Interviewer: How does a binder grip a mostly helical surface where oily aromatic rings sit among acidic side chains that prefer water? That is the problem posed by this MafI family immunity protein from Pseudomonadota.

The target sequence: MENEIQRTIISLIQRFRGRLADELLDDYQSTAEHGEWGVAFENLCEQLFEFDVFPSEQEFQNICELGESMKIDPQKWCFLAPPKS

The starting nanobody: QVQLVESGGGLVQAGGSLRLSCAASGYISSLYLTGWFRQAPGKEREGVAAMKLIDDSTLYADSVKGRFTISRDKGKNTVYLQMDSLKPEDTATYYCAALEVDSSYSYDWHWGQGTQVTVSS

The two are predicted to dock like this:
């Protein structure tokens, strides 16, 4: 069954095409399509940090909404918050 | 409320070293990331080094990789920036920063006052 969380995770993954390697993003998309939404989300967040890819303010808000909706510990994604100008 | 105080800046010759310290006080358990930023005259503030507080994993700007090391002493609530092989282009005001995120996922960056690092050629 496809739901809003799965569609939102896949949409978020696609936002980072060109900023993370396609091989990584394809793996996370496949993980999400197989129902492992939390794993895909956490892997994406860790690789964004590892590769120094900073989400925009809007992308970070989307990350927060997903993490909250899946009840994931904020320590898994809050480190991606961009500095406010 | 979190307060950050930097120290350790100064004047040093190119090739030299400095160690910056950032002492944190206040409500520390809500912090998720700490790091160092710098701003030279006429330039935008840029990130230098960052550390996730959950596992101490680190990130560095390309311009400082291999020369700067971020570390912390959890027992003293202090974050350090070891700066080796300093270059004149490292001259800047260095700011300690920490990311706080509340239970509603509102976030705030807290900043220290800054400490001047001047690298003479």
């Amino acid at each position: 069954m496809e739901n809003e969380i799965q569609r939102t995770i896949i949409s978020l993954i696609q936002r980072f095409r060109g900023r993370l390697a396609d091989e990584l993003l394809d793996d996370y998309q496949s993980t999400a399509e197989h129902g492992e939404w939390g794993v895909a989300f956490e892997n994406l967040c860790e690789q964004l940090f590892e590769f120094d890819v900073f989400p925009s303010e809007q992308e970070f808000q989307n990350i927060c909404e997903l993490g909250e909706s899946m009840k994931i510990d904020p320590q898994k994604w809050c480190f991606l918050a961009p500095p406010k100008s | 409320q979190v307060q950050l105080v930097e120290s350790g800046g100064g004047l040093v010759q190119a090739g030299g070293s400095l160690r910056l310290s950032c002492a944190a006080s206040g409500y520390i358990s809500s912090l998720y990331l700490t790091g160092w930023f710098r701003q030279a005259p006429g330039k935008e503030r840029e990130g230098v080094a960052a550390m996730k507080l959950i596992d101490d994993s680190t990130l560095y700007a390309d311009s400082v990789k291999g020369r700067f090391t971020i570390s912390r002493d959890k027992g003293k609530n202090t974050v350090y920036l070891q700066m080796d092989s300093l270059k004149p282009e490292d001259t800047a005001t260095y700011y300690c920063a920490a990311l706080e995120v509340d239970s509603s996922y509102s976030y705030d960056w807290h900043w220290g006052q800054g400490t001047q690092v001047t690298v003479s050629s």

Designer: Every structure and binding effect here comes from computation, not measurement. Numbering runs sequentially along each chain, with no antibody scheme.

Interviewer: In the first round, does L59V+Y107H gain or lose affinity against the start?

Designer: It loses predicted affinity, so the start remains the running best. Leu59 rests on target Phe49 and Asp52, while Tyr107 meets target Phe60 and makes a backbone hydrogen bond with target Lys84. The variant cannot be placed reliably, so what replaces those contacts is unknown.

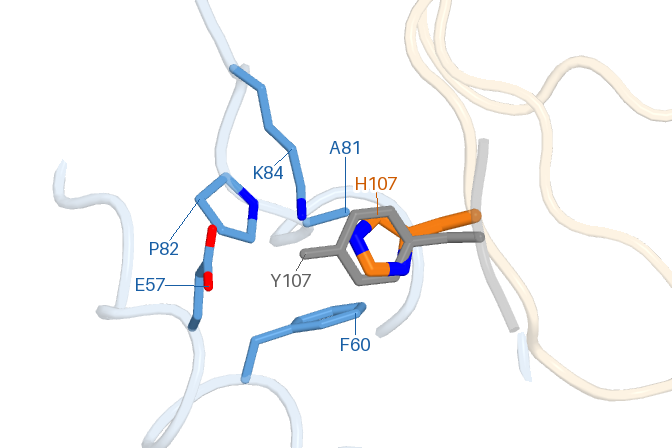
Y107H near target Phe60, Ala81 and Lys84, with the old side chain gray, the new one orange and target residues blue. In every panel, a dashed line is a polar contact in that particular model; only those that persist from model to model count as bonds in the text.

Interviewer: Suppose someone swaps in K52L+L53N. Is that an upgrade?

Designer: Yes, a predicted upgrade, and both mutations carry forward. Lys52's salt bridge to target Glu46 disappears and the binder shifts: Leu52 meets target Gln75, which Asn53 grazes. Leu59 gains target Phe79, and Asp62 hydrogen-bonds to target Glu50, backbone to backbone. The new seating may explain the gain.

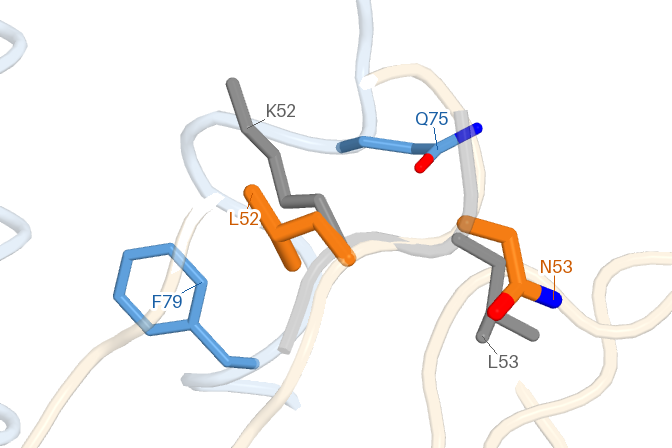
K52L+L53N near target Gln75 and Phe79, with the old binder laid onto the new pose.

Interviewer: Does N53W+Y107V improve or worsen binding?

Designer: It worsens predicted binding sharply. Asn53 has little contact to lose, but Tyr107 lies against target Phe60, Cys64, Cys78 and Ala81. Valine may be too short to span them, though no dependable pose emerges.

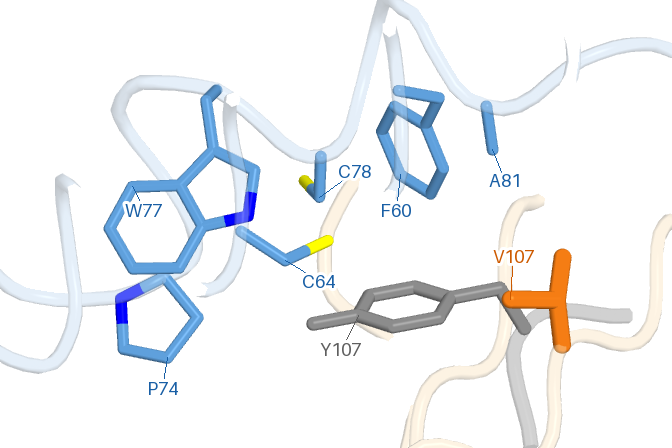
Y107V laid onto the earlier pose, near target Phe60, Cys64 and Cys78.

Interviewer: What's the likely effect of Y32N+L99Y?

Designer: A large loss in binding is expected. Tyr32 covers target Pro74, Gln75 and Cys78, and Leu99 touches target Cys78 and Ala81. A ring at 99 might crowd the interface, but the variant's placement is too uncertain to tell.

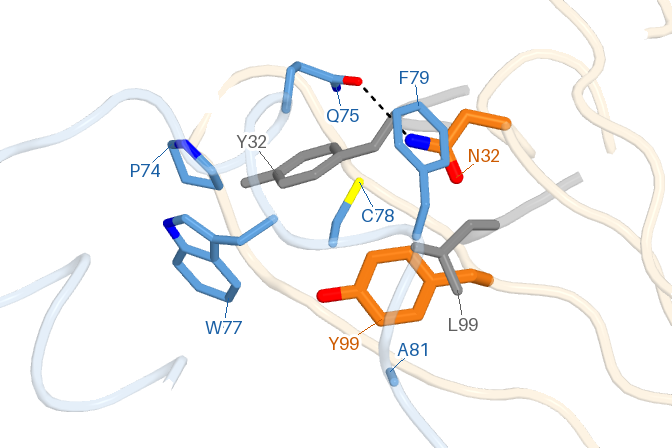
Y32N+L99Y near target Pro74, Gln75, Cys78 and Ala81.

Interviewer: Does Y32N+A50L lose or gain affinity relative to the running best?

Designer: It gains a great deal of predicted affinity and becomes the running best. Asn32 keeps only target Gln75, but where Ala50 just brushes target Phe49, Leu50 sits against both that ring and target Phe79. Burying them plausibly outweighs the lost tyrosine, although neither mutation appears alone.

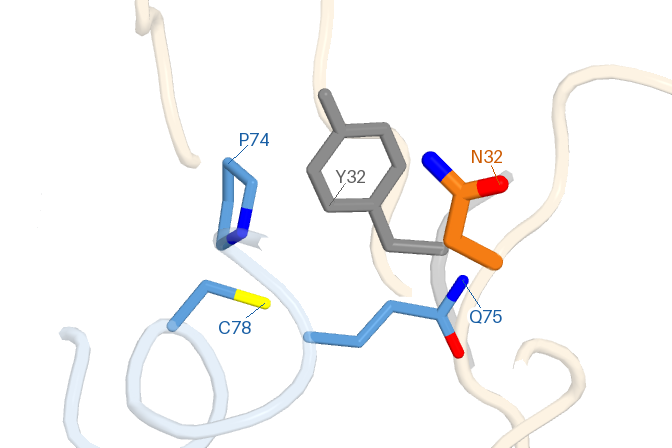
Y32N beside target Pro74, Gln75 and Cys78.

Interviewer: Would I54M+L59R be an upgrade?

Designer: No, a steep predicted downgrade. Ile54 contacts target Asp73 and Gln75, with a backbone hydrogen bond to the latter; Met54 only skims that glutamine. Arg59 keeps target Phe49 but loses target Glu46 and Phe79. The pose shifts, also pulling Leu50 off target Phe79, so poorer aromatic coverage may contribute.

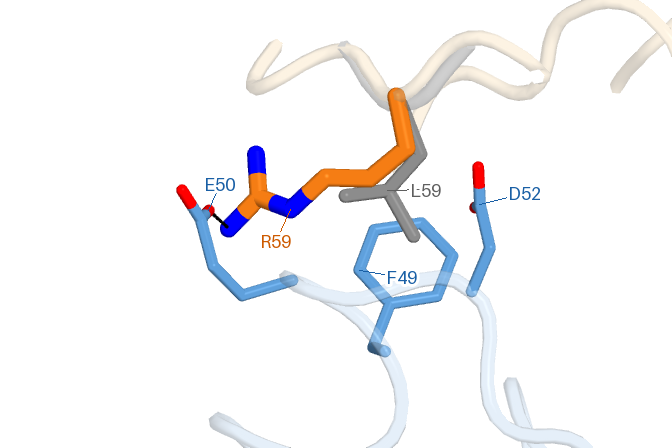
L59R near target Phe49, Glu50 and Asp52, with the old binder laid onto the new pose.

Interviewer: Can you tell me whether L33R+L52K improves or worsens binding?

Designer: It worsens it greatly in the model. Position 33 leaves target Cys78 and Phe79, and position 52 leaves target Gln75. In a shifted pose, Arg33 pairs with target Asp52, and Lys52 hydrogen-bonds to the target backbone at Phe49 and Glu50. These polar gains apparently cannot repay the lost packing.

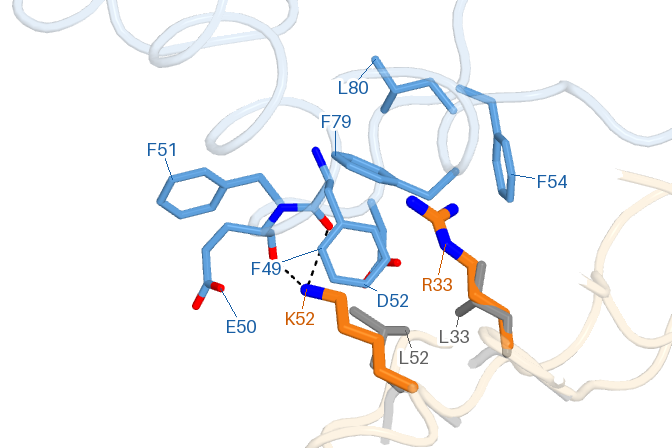
L33R+L52K near target Phe49, Glu50 and Asp52, with the old binder laid onto the new pose.

Interviewer: What should we expect from L33N+L50A?

Designer: A large loss in predicted binding. Leu33 lies against target Cys78 and Phe79, which Asn33 hardly reaches, and trimming Leu50 also gives up that phenylalanine. Leu52 picks up the ring, seemingly without compensating.

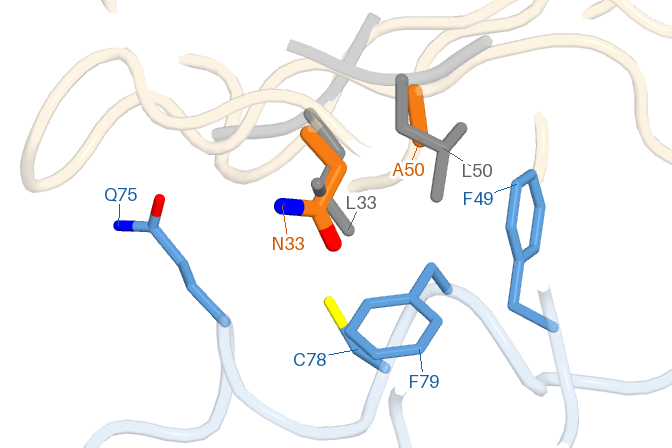
L33N+L50A near target Phe49, Cys78 and Phe79.

Interviewer: Does L52D+L59E gain or lose affinity?

Designer: It loses heavily, by prediction. Leu52 touches target Gln75, and Leu59 meets target Glu46, Phe49 and Phe79. Carboxylates are costly to bury and could repel the target's acids, but there is no trustworthy pose to confirm that.

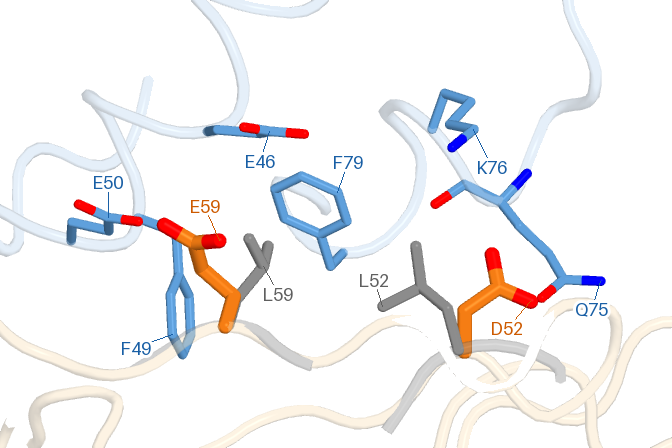
L52D+L59E laid onto the earlier pose, near target Glu46, Phe49, Gln75 and Phe79.

Interviewer: Suppose N32Y+V101P goes in. An upgrade?

Designer: Yes, a predicted upgrade, and the new running best. Where Asn32 reaches only target Gln75, the restored tyrosine adds target Pro74 and Cys78, the very contacts that position 101 gives up. Proline has no stable partner; it might stiffen CDR3, but its share is unclear.

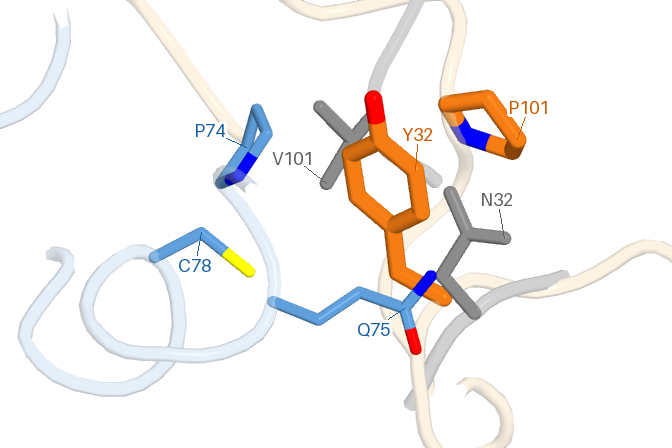
N32Y+V101P beside target Pro74, Gln75 and Cys78.

Interviewer: Can you tell me whether P101V+Y107W improves or worsens binding?

Designer: It worsens computed binding by a wide margin. Neither residue at 101 holds the target. Trp107 keeps tyrosine's contacts with target Phe60, Trp77 and Cys78 and adds target Pro74 and Ala81, while Phe37 loses target Pro83. The contacts don't readily explain so large a drop.

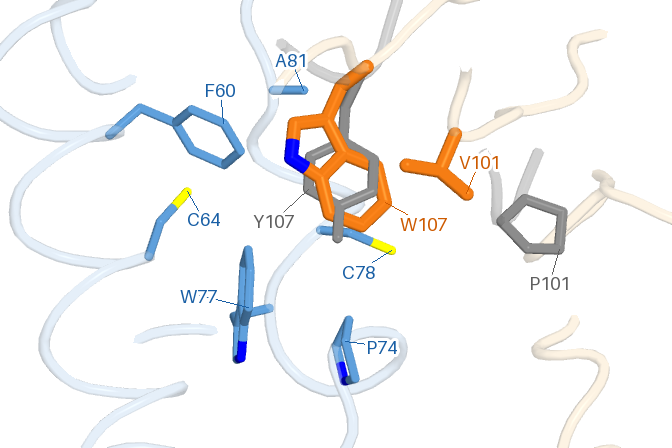
P101V+Y107W near target Phe60, Pro74, Trp77 and Cys78.

Interviewer: What's the likely effect of Y32Q+I54S?

Designer: A major loss is predicted. Tyr32's spread over target Pro74, Gln75 and Cys78 goes, as do Ile54's packing and backbone hydrogen bond. Both replacements merely graze target Gln75, suggesting that this stretch needs snug coverage more than polar side chains.

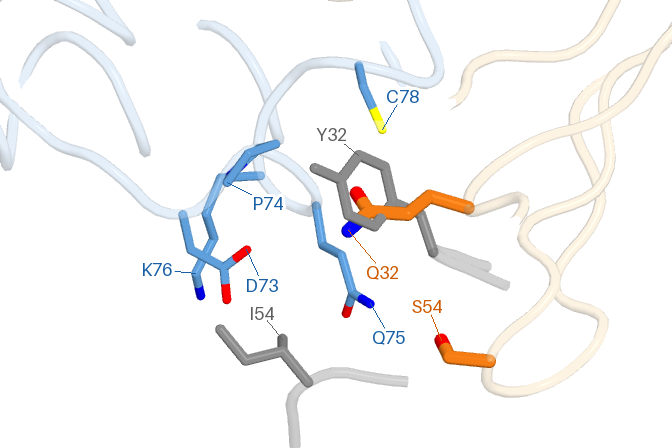
Y32Q+I54S near target Asp73, Pro74, Gln75 and Cys78.

Interviewer: Is affinity gained or lost with L33V+L50T?

Designer: Lost, in the prediction. Val33 keeps leucine's contact with target Phe79, whereas Thr50 holds target Phe49 but no longer reaches the other ring. The shorter, more polar side chain probably covers the pair less well.

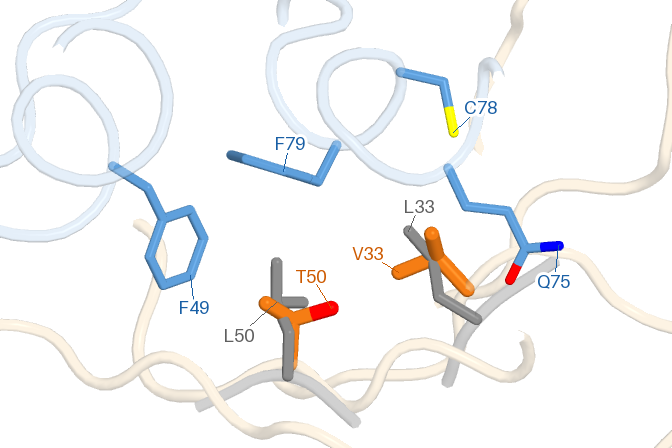
L33V+L50T near target Phe49 and Phe79.

Interviewer: Would swapping in Y32I+Y107I be an upgrade?

Designer: No, a severe predicted downgrade. Tyr32 covers the patch around target Pro74, and Tyr107 meets target Phe60, Trp77 and Cys78. Branched isoleucine may be a poor substitute for flat rings, though the variant finds no convincing placement.

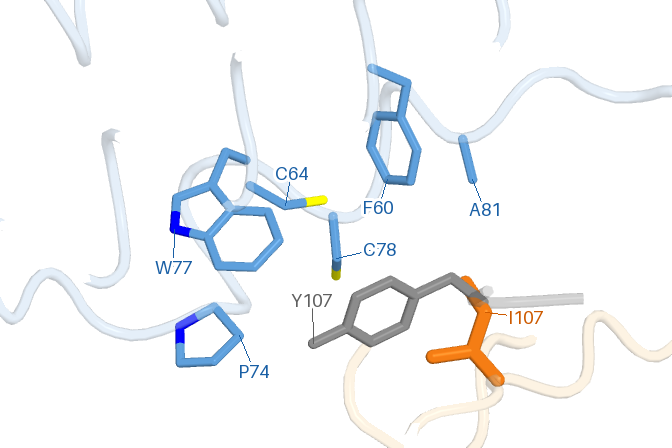
Y107I laid onto the earlier pose, near target Phe60, Trp77 and Cys78.

Interviewer: Does L33F+L52F improve or worsen binding?

Designer: It worsens modelled binding. Phe33 adds target Cys78, and Phe52 firms up leucine's faint contacts with target Gln75 and Phe79. However, Phe37 loses target Phe54 and Pro83, and Asn53 loses its backbone hydrogen bond with target Gln75. Local bulk may unsettle the wider fit.

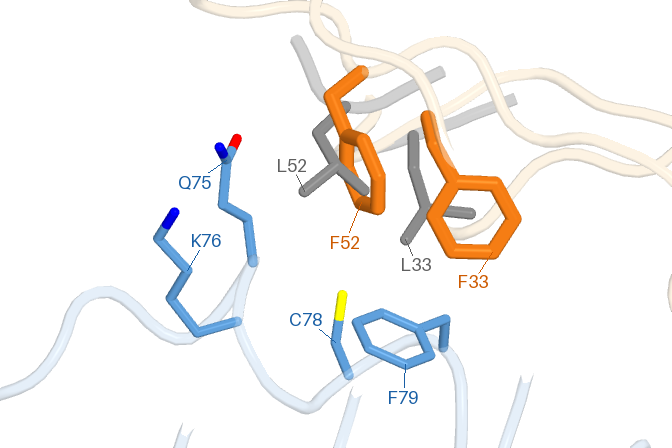
L33F+L52F near target Gln75, Cys78 and Phe79.

Interviewer: What is L50A+Y105G likely to do?

Designer: It is expected to weaken binding greatly. Ala50 loses target Phe79 and scarcely reaches target Phe49. Gly105 gives up tyrosine's contacts along target Gln61, Cys64, Glu65 and Glu68, including a backbone hydrogen bond. Either loss could matter, and glycine may also loosen the loop.

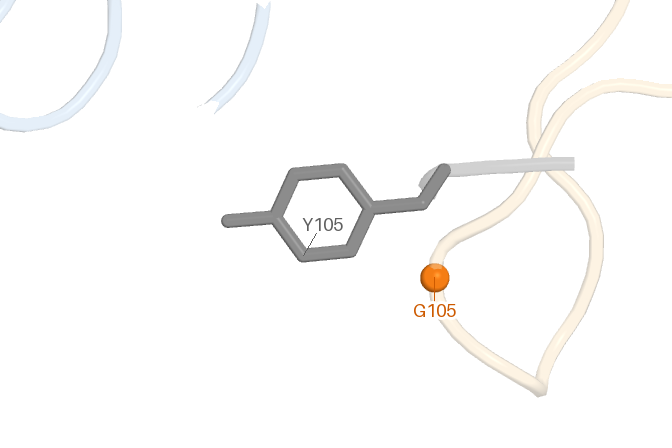
Y105G, with the old binder laid onto the new pose and no target residue close enough to draw.

Interviewer: Does L33I+S104R lose or gain affinity?

Designer: Neither; predicted affinity is about the same, so the running best stays. Ile33 keeps target Phe79 and adds target Cys78, while position 104 has no lasting contact as serine or arginine. A similarly sized aliphatic group seems acceptable at 33.

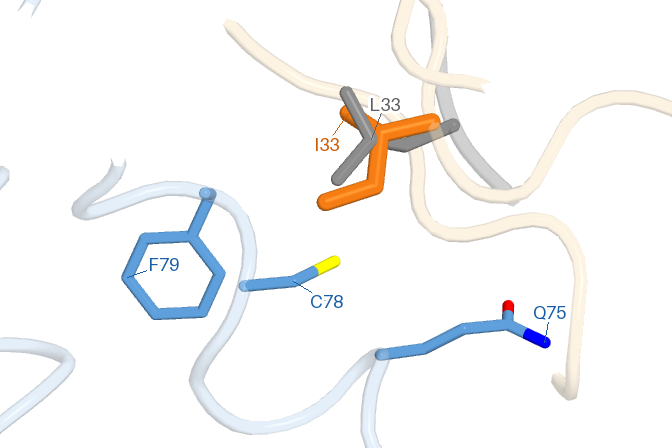
L33I beside target Gln75, Cys78 and Phe79.

Interviewer: Suppose someone makes L50Y+Y105K. Is that an upgrade?

Designer: No, a large predicted downgrade. Tyr50 still touches target Phe49 and Phe79, and Lys105 trades tyrosine's broad contact for a salt bridge to target Glu68. That may be a poor exchange, and binder Asp62 also comes close to the like-charged target Glu50.

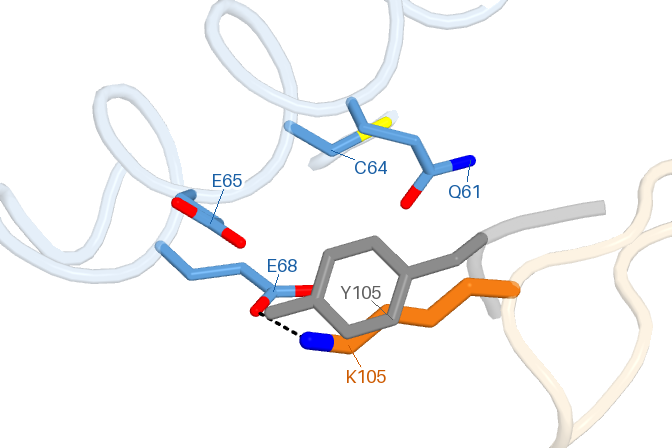
Y105K near target Gln61, Cys64, Glu65 and Glu68.

Interviewer: Does L52K+N53L improve or worsen binding?

Designer: It worsens predicted binding considerably. Leu52's light contacts give way to a lysine near target Lys76, and Leu53 lacks asparagine's backbone hydrogen bond with target Gln75. Both are the starting residues, but in this setting charge repulsion and the missing bond plausibly hurt.

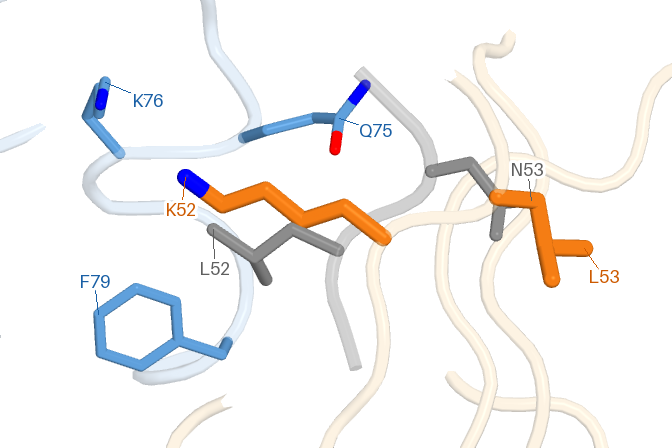
L52K+N53L near target Gln75, Lys76 and Phe79.

Interviewer: Which design comes out best overall?

Designer: The one carrying A50L+K52L+L53N+V101P, with Tyr32 restored. It is predicted to bind far better than the start, through a confidently modelled interface.

Its sequence: QVQLVESGGGLVQAGGSLRLSCAASGYISSLYLTGWFRQAPGKEREGVALMLNIDDSTLYADSVKGRFTISRDKGKNTVYLQMDSLKPEDTATYYCAALEPDSSYSYDWHWGQGTQVTVSS

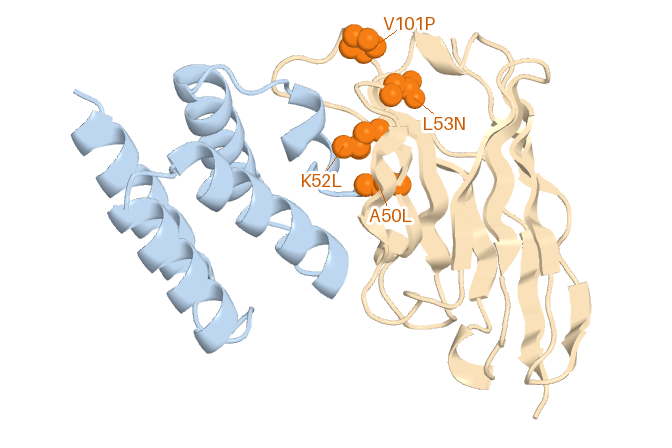
The whole final complex, target pale blue and binder pale orange, with side chains that differ from the start as orange spheres.

Interviewer: So what does this target want from a binder?

Designer: The predictions favor medium-sized aliphatic side chains over target Phe49 and Phe79: leucine at 50 and 59, and leucine or isoleucine at 33. Around target Gln75, they favor Tyr32, an uncharged Leu52, and Asn53 and Ile54 with their backbone hydrogen bonds. In CDR3, Tyr105 and Tyr107 lie against the target's helices and Trp109 covers target Phe79, Ala81 and Pro83, with Pro101 perhaps shaping the loop. Binder Asp55 and Lys65 add salt bridges to target Lys76 and Glu50, respectively.

Because the mutations come in pairs, these individual preferences are inferences. Still, the predictions argue against charges at 33, 52 or 59, shrinking Leu50, and replacing Tyr105 or Tyr107. They favor keeping well-fitted hydrophobic contacts over trading them for a bigger ring or a new salt bridge.